The target is a dUTP diphosphatase from Pseudomonadota, an enzyme that hydrolyses dUTP to dUMP.

Target sequence: MLIKALHPDFIMPTKGTDRAGAIDLYMPVSGWTTAVSTRVGLGFAAAIPAGHVGLIVPRSGVGTKNGLELNNTVGVIDADYRGEWVSWIRTKNGQRFEWNKGDRILQAIIVPVTSPTLKLVDELDDTSRGAGGFGSTGV

Starting minibinder, 88 residues: SKRTLEEVEELLRKVAKEFGEEAVELLEELIERARKELDVPKPFEEFYEKFMAWAEKNGYSFDKYPDLEDEYNNLLKEAIDLFVKLKQ

The two are predicted to dock like this:
Amino acid sequence: MLIKALHPDFIMPTKGTDRAGAIDLYMPVSGWTTAVSTRVGLGFAAAIPAGHVGLIVPRSGVGTKNGLELNNTVGVIDADYRGEWVSWIRTKNGQRFEWNKGDRILQAIIVPVTSPTLKLVDELDDTSRGAGGFGSTGV
Amino acid sequence: SKRTLEEVEELLRKVAKEFGEEAVELLEELIERARKELDVPKPFEEFYEKFMAWAEKNGYSFDKYPDLEDEYNNLLKEAIDLFVKLKQ
Repeated sequence: MLIKALHPDFIMPTKGTDRAGAIDLYMPVSGWTTAVSTRVGLGFAAAIPAGHVGLIVPRSGVGTKNGLELNNTVGVIDADYRGEWVSWIRTKNGQRFEWNKGDRILQAIIVPVTSPTLKLVDELDDTSRGAGGFGSTGV
Repeated sequence: SKRTLEEVEELLRKVAKEFGEEAVELLEELIERARKELDVPKPFEEFYEKFMAWAEKNGYSFDKYPDLEDEYNNLLKEAIDLFVKLKQ
């Protein structure tokens, strides 16, 4: 994945291990948030490989311990997006959460996806599940 | 903070007018509560939930006004800090 720095304090995203699915994202600027959503620029743009999307989420410790969440739940970055990666973050229940420049509070997952052509139809095929969801074929 | 609480309140009112009179009413209710209550983050949390629900109900999309939302939210955060300091 090609990355272009957009901030003088940009730090290259890293994987925790070679087999890690998630890429840790570094904050180029110190800041803080509460229940009021805060816009944070991550200081880079990227060329996500064709046939993939980027998903931005809090790192698990920050999400569970500090209640850090994204305003839109999960940031979705399309493969043709070339702008700065931006997230709108807040805390559940309004607790103050602070970070320093160079902290890792967000992570990204690069996921292969299909891009199906959408076709409106009058009928769908029959399946064993049909419209029955929620355990209709077993329990 | 480099601004006074009065200056931040004035800027908040100016930005709230861009959303309309009901947004200004919600803001004035927040300011009144923030003056009275010792637990300053609580009225701001409740306000933000009301404001977001109001915006959704009235078809306001922050995707349409990202710079205005950023400005307003930064002013709200500055107000939290100033109200907290006022009660210390």

The site on the target combines strand residues Trp32, Thr38, Arg39 and Trp88 with loop residues including Ala35, Val36, Ser37 and Arg96. The binder meets it with helices 3 and 4. All structures and binding effects here are model predictions, and experiments might show otherwise. Each trial modifies the baseline, meaning the best design so far.

## Trial 1

With histidine in place of Glu45 on helix 3, plus threonine in place of Lys77 and methionine in place of Asp81 on helix 4, predicted affinity falls sharply. The variant cannot be placed reliably on the target. Losing Lys77's hydrogen bonds to target Thr38 and the Trp32 backbone may matter, as may losing Asp81's salt bridge to target Arg96, but the swaps are not separated.

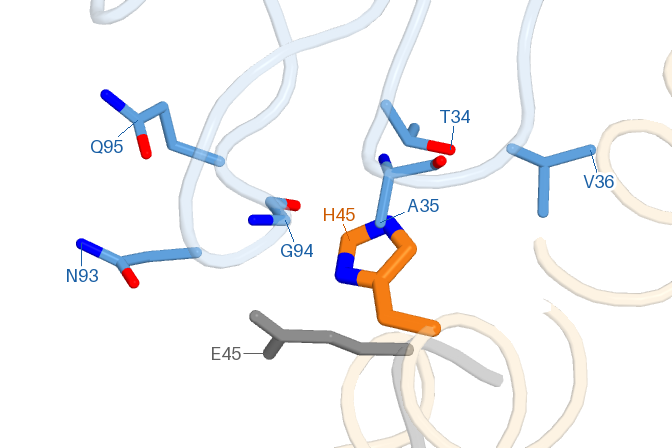
Histidine (orange) in place of Glu45 (gray), overlaid on the baseline pose near target Ala35, Asn93 and Gly94 (blue). Throughout, dashed lines are the polar contacts of just the one model drawn; only those that persist from model to model count as bonds in the text.

## Trial 2

Tyrosine in place of Pro41, on helix 3, is predicted to strengthen binding greatly. Proline only grazes target Gly94, whereas tyrosine rests against target Thr34 and Arg96, and binder Ile80 gains contact with target Trp32. The larger ring probably spans a gap to these loops. Tyr41 joins the baseline.

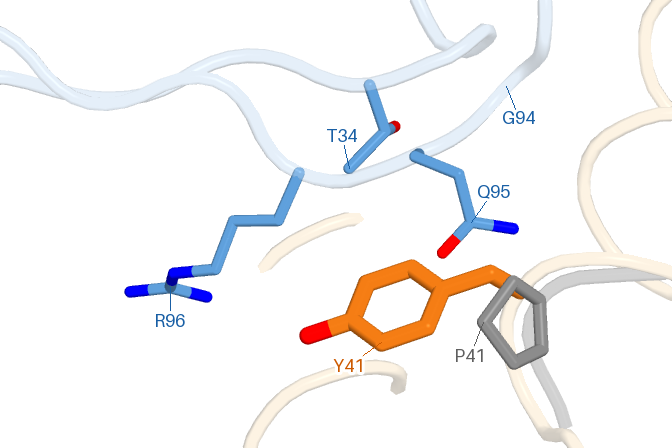
Tyrosine in place of Pro41, with target Thr34, Gly94 and Arg96.

## Trial 3

Alanine in place of Glu45, leucine in place of Glu49 and threonine in place of Lys77 together underperform badly in silico. No dependable pose emerges. Glu49, on helix 3, hardly reaches target Arg90 and Glu45 lies against target Ala35, so the lysine's hydrogen bonds are a plausible, though unproven, main loss.

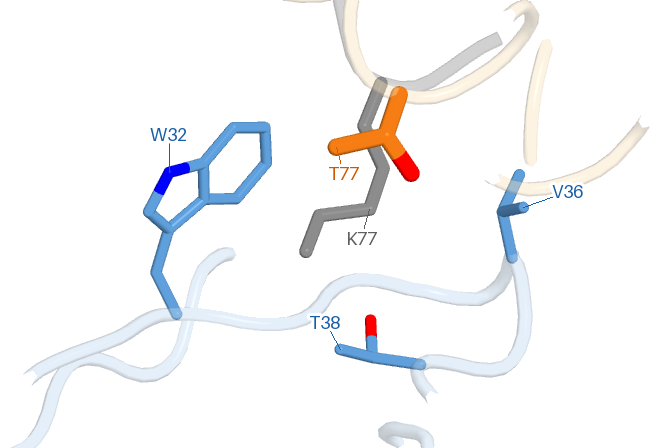
Threonine in place of Lys77, with target Trp32, Val36 and Thr38.

## Trial 4

The modelled interface deteriorates severely with valine in place of Tyr41, aspartate in place of Glu45 and arginine in place of Lys77. Charges are preserved, yet the binding arrangement becomes uncertain. Valine may fall short of target Thr34 and Arg96, though any of the swaps could contribute.

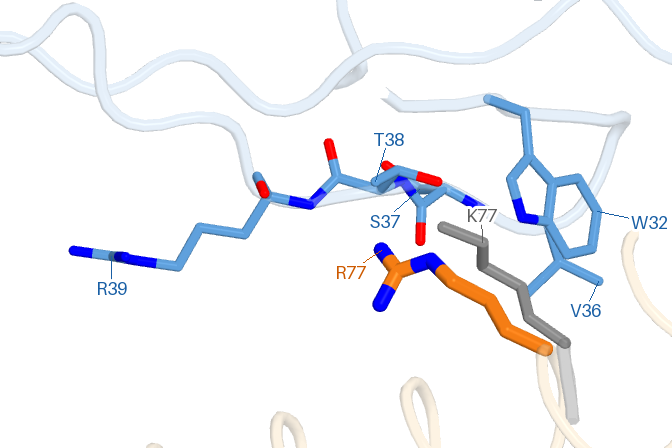
Arginine in place of Lys77, overlaid on the baseline pose near target Trp32, Val36 and Thr38.

## Trial 5

Predicted affinity rises with methionine in place of Pro66, on helix 4. A glancing contact with target Trp88 becomes real packing, and binder Asp67 gains a salt bridge to target Arg39. Methionine's flexible, nonpolar chain likely suits the broad indole ring. The swap is kept.

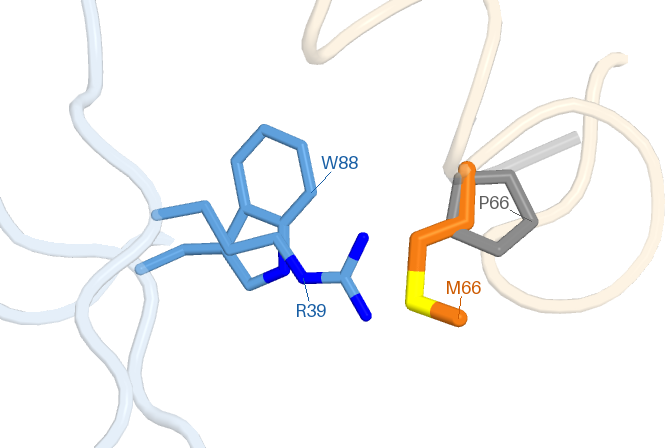
Methionine in place of Pro66, with target Arg39 and Trp88.

## Trial 6

Alanine in place of Glu45, now alone, outperforms the baseline in silico and is carried forward. Glutamate lies against target Ala35, Asn93 and Gly94, while alanine merely brushes Ala35 and Gly94. Reduced contact does not itself explain the gain. Alanine may spare the cost of partly burying a charge, or steady the helix.

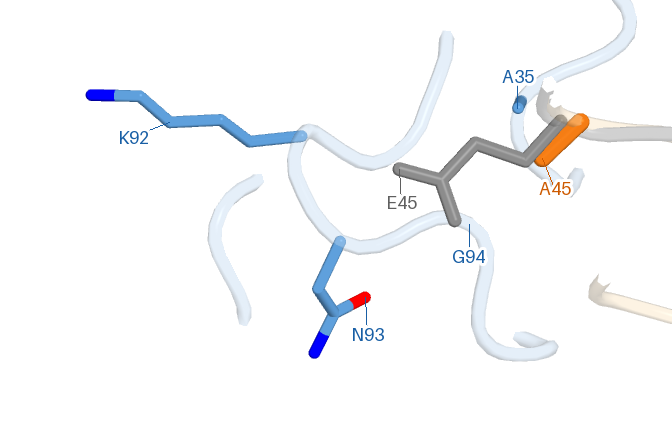
Alanine in place of Glu45, with target Ala35, Asn93 and Gly94.

## Trial 7

Methionine in place of Phe62, in a binder loop, leaves predicted affinity essentially unchanged. Either side chain sits against target Trp88, suggesting that this contact needs no aromatic ring. The baseline keeps Phe62.

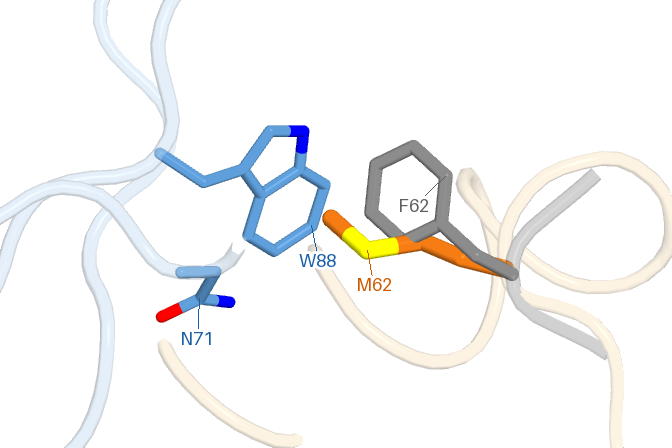
Methionine in place of Phe62, with target Asn71 and Trp88.

## Trial 8

With phenylalanine in place of Lys77, the design is predicted to bind far more weakly. It finds no convincing position on the target. Phenylalanine cannot donate lysine's hydrogen bonds to target Thr38 and the Trp32 backbone, which probably help hold helix 4 in register.

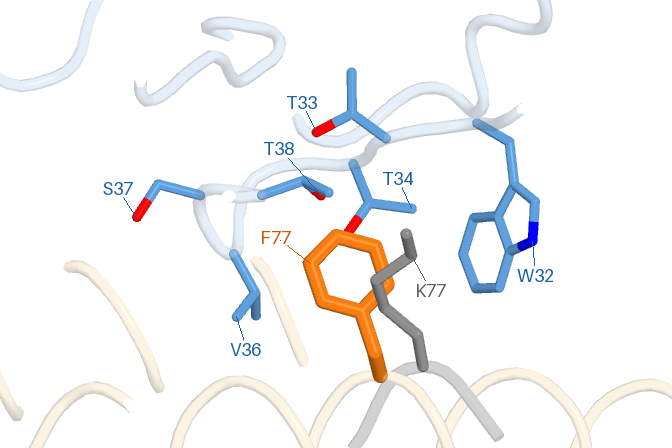
Phenylalanine in place of Lys77, with target Trp32, Val36 and Thr38.

## Trial 9

Valine in place of Pro43, methionine in place of Phe62 and phenylalanine in place of Glu69 improve the modelled interface, and all enter the baseline. Position 43, on helix 3, has no lasting target contact before or after. Met62 touches target Asn71 as well as Trp88, and Phe69, on helix 4, offers that tryptophan a ring instead of a charge.

A less polar setting for Trp88 may help, but no swap can be credited alone. The gain comes although binder Phe44 loses contact with target Val36, and binder Glu49 loses a salt bridge to target Arg90.

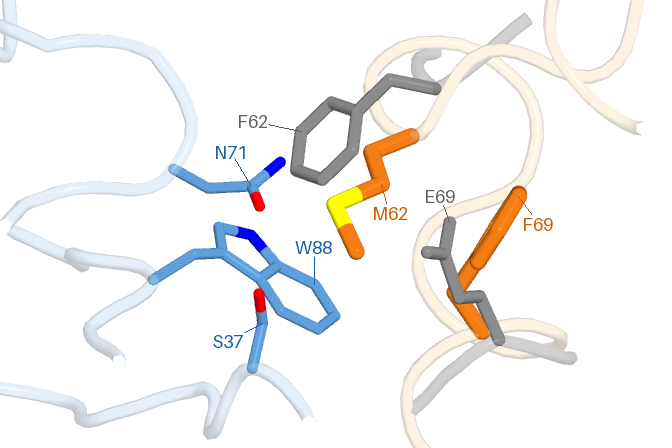
Methionine in place of Phe62 and phenylalanine in place of Glu69, with target Ser37, Asn71 and Trp88.

## Trial 10

Serine in place of Lys77 is predicted to weaken binding. It still touches target Trp32 but appears too short to reproduce lysine's hydrogen bonds. The salt bridge from binder Asp67 to target Arg39 also disappears.

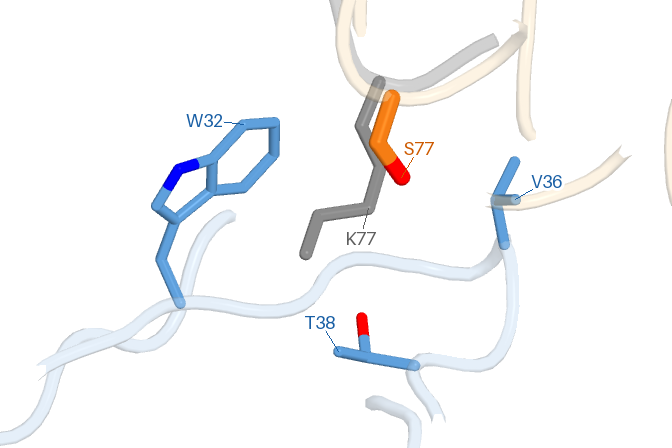
Serine in place of Lys77, with target Trp32, Val36 and Thr38.

## Trial 11

Predicted affinity falls steeply with isoleucine in place of Lys77. Isoleucine fits against target Trp32, Val36 and Thr38, and binder Ile80 reaches target Thr34, but lysine's hydrogen bonds are gone. Covering polar groups without offering them a partner may explain the heavier penalty than with serine.

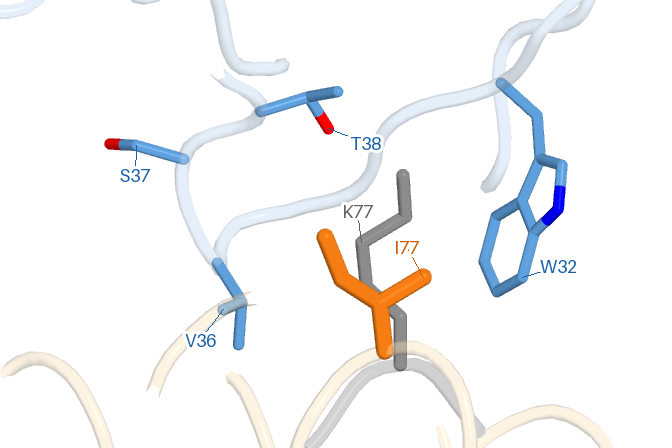
Isoleucine in place of Lys77, with target Trp32, Val36 and Thr38.

## Trial 12

Leucine in place of Met62 performs about as well as the baseline in silico. Similar in size and also nonpolar, it keeps the contacts with target Asn71 and Trp88. A new hydrogen bond from binder Tyr48 to target Ser37 brings no clear benefit, and Met62 stays.

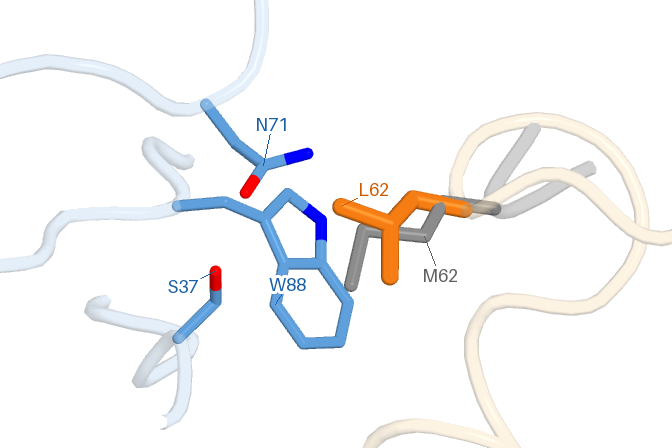
Leucine in place of Met62, with target Ser37, Asn71 and Trp88.

## Trial 13

Phenylalanine in place of Lys77, repeated on the newer baseline, again underperforms heavily in silico. This time the ring has a defined position, against target Trp32, Thr33, Val36, Ser37 and Thr38. The wider contact apparently cannot offset losing lysine's hydrogen bonds and binder Asp67's salt bridge to target Arg39.

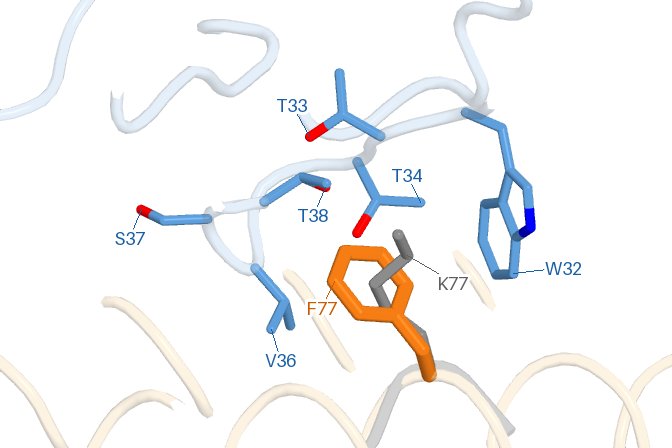
Phenylalanine in place of Lys77, with target Trp32, Thr33, Val36, Ser37 and Thr38.

## Trial 14

Glutamine in place of Met62 makes no appreciable difference to predicted binding. It stays against target Trp88 and hydrogen-bonds to target Asn71, while binder Tyr48 and Asn73 gain hydrogen bonds to target Ser37. These may only repay the cost of stripping water from polar groups. The baseline is unchanged.

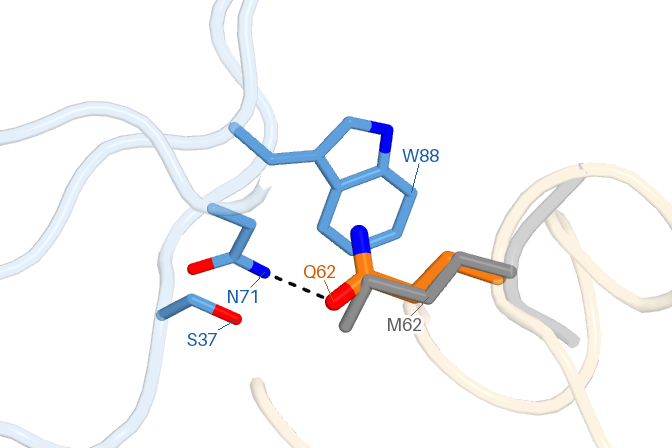
Glutamine in place of Met62, with target Ser37, Asn71 and Trp88.

## Trial 15

Glycine in place of Ala45, serine in place of Asp70 and arginine in place of Lys77 are together predicted to weaken binding greatly. Arginine preserves the hydrogen bonds to target Trp32 and Thr38. However, target Arg39 loses its salt bridges to Asp67 and Asp70 on binder helix 4, with Ser70 touching target Trp88 instead. That loss, glycine loosening helix 3 or arginine's bulk could each contribute.

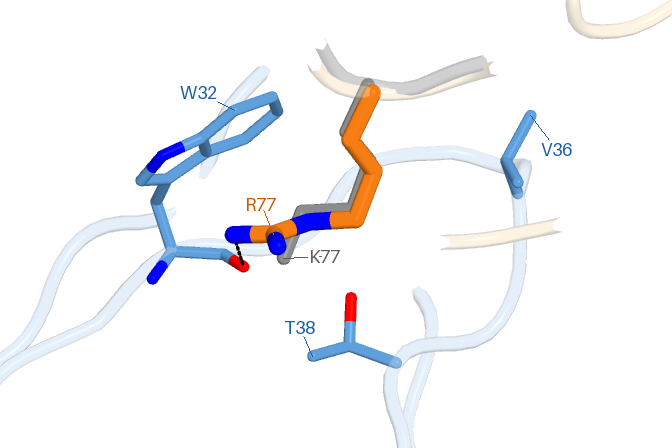
Arginine in place of Lys77, with target Trp32, Val36 and Thr38.

## Trial 16

With tyrosine in place of Leu76, on helix 4, the modelled interface deteriorates. Either residue meets target Val36, and the variant adds contacts from binder Met62 to target Ser37 and from binder Lys77 to Val36. The contacts do not explain the decline, and Leu76 stays.

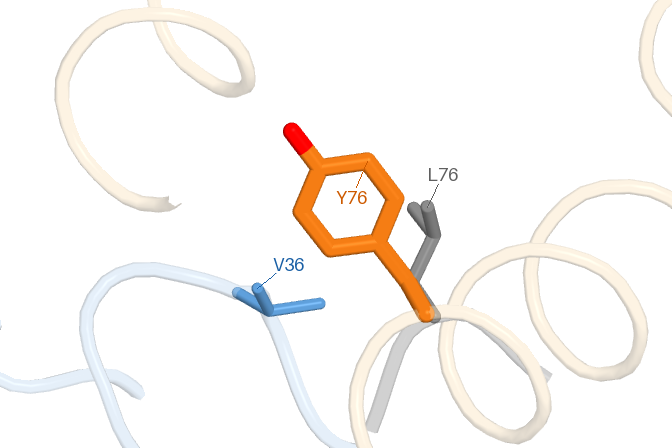
Tyrosine in place of Leu76, with target Val36.

## What the target wants

The best design comes from trial 9 and is predicted to bind far more tightly than the start. Its new residues are Tyr41, Val43, Ala45, Met62, Met66 and Phe69.

Final sequence: SKRTLEEVEELLRKVAKEFGEEAVELLEELIERARKELDVYKVFAEFYEKFMAWAEKNGYSMDKYMDLFDEYNNLLKEAIDLFVKLKQ

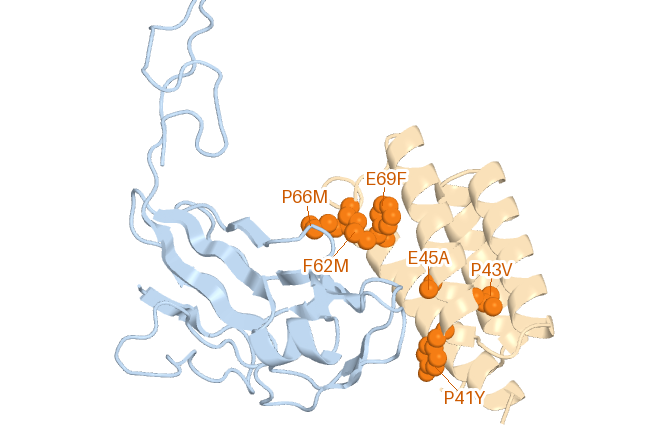
The final complex, with the target pale blue, the binder pale orange and side chains that differ from the start as orange spheres.

The predictions favor lysine at binder position 77, hydrogen-bonding to target Thr38 and the Trp32 backbone. They also favor designs that pair binder Asp67 and Asp70 with target Arg39, and binder Asp81 with target Arg96, although these acids are never swapped alone. Binder Tyr48, Asn73 and Leu76 cover target Val36, while binder Ile80 lies against target Trp32.

Around this core, the preferred binder has a large ring at 41 to reach the target's loops, a small alanine at 45, and nonpolar side chains facing target Trp88: methionine at 66 and, less certainly, phenylalanine at 69. Position 62 accepts aromatic, aliphatic or amide side chains. The predictions argue against tyrosine at 76 and against short or hydrophobic residues at 77, even ones that touch more of the target.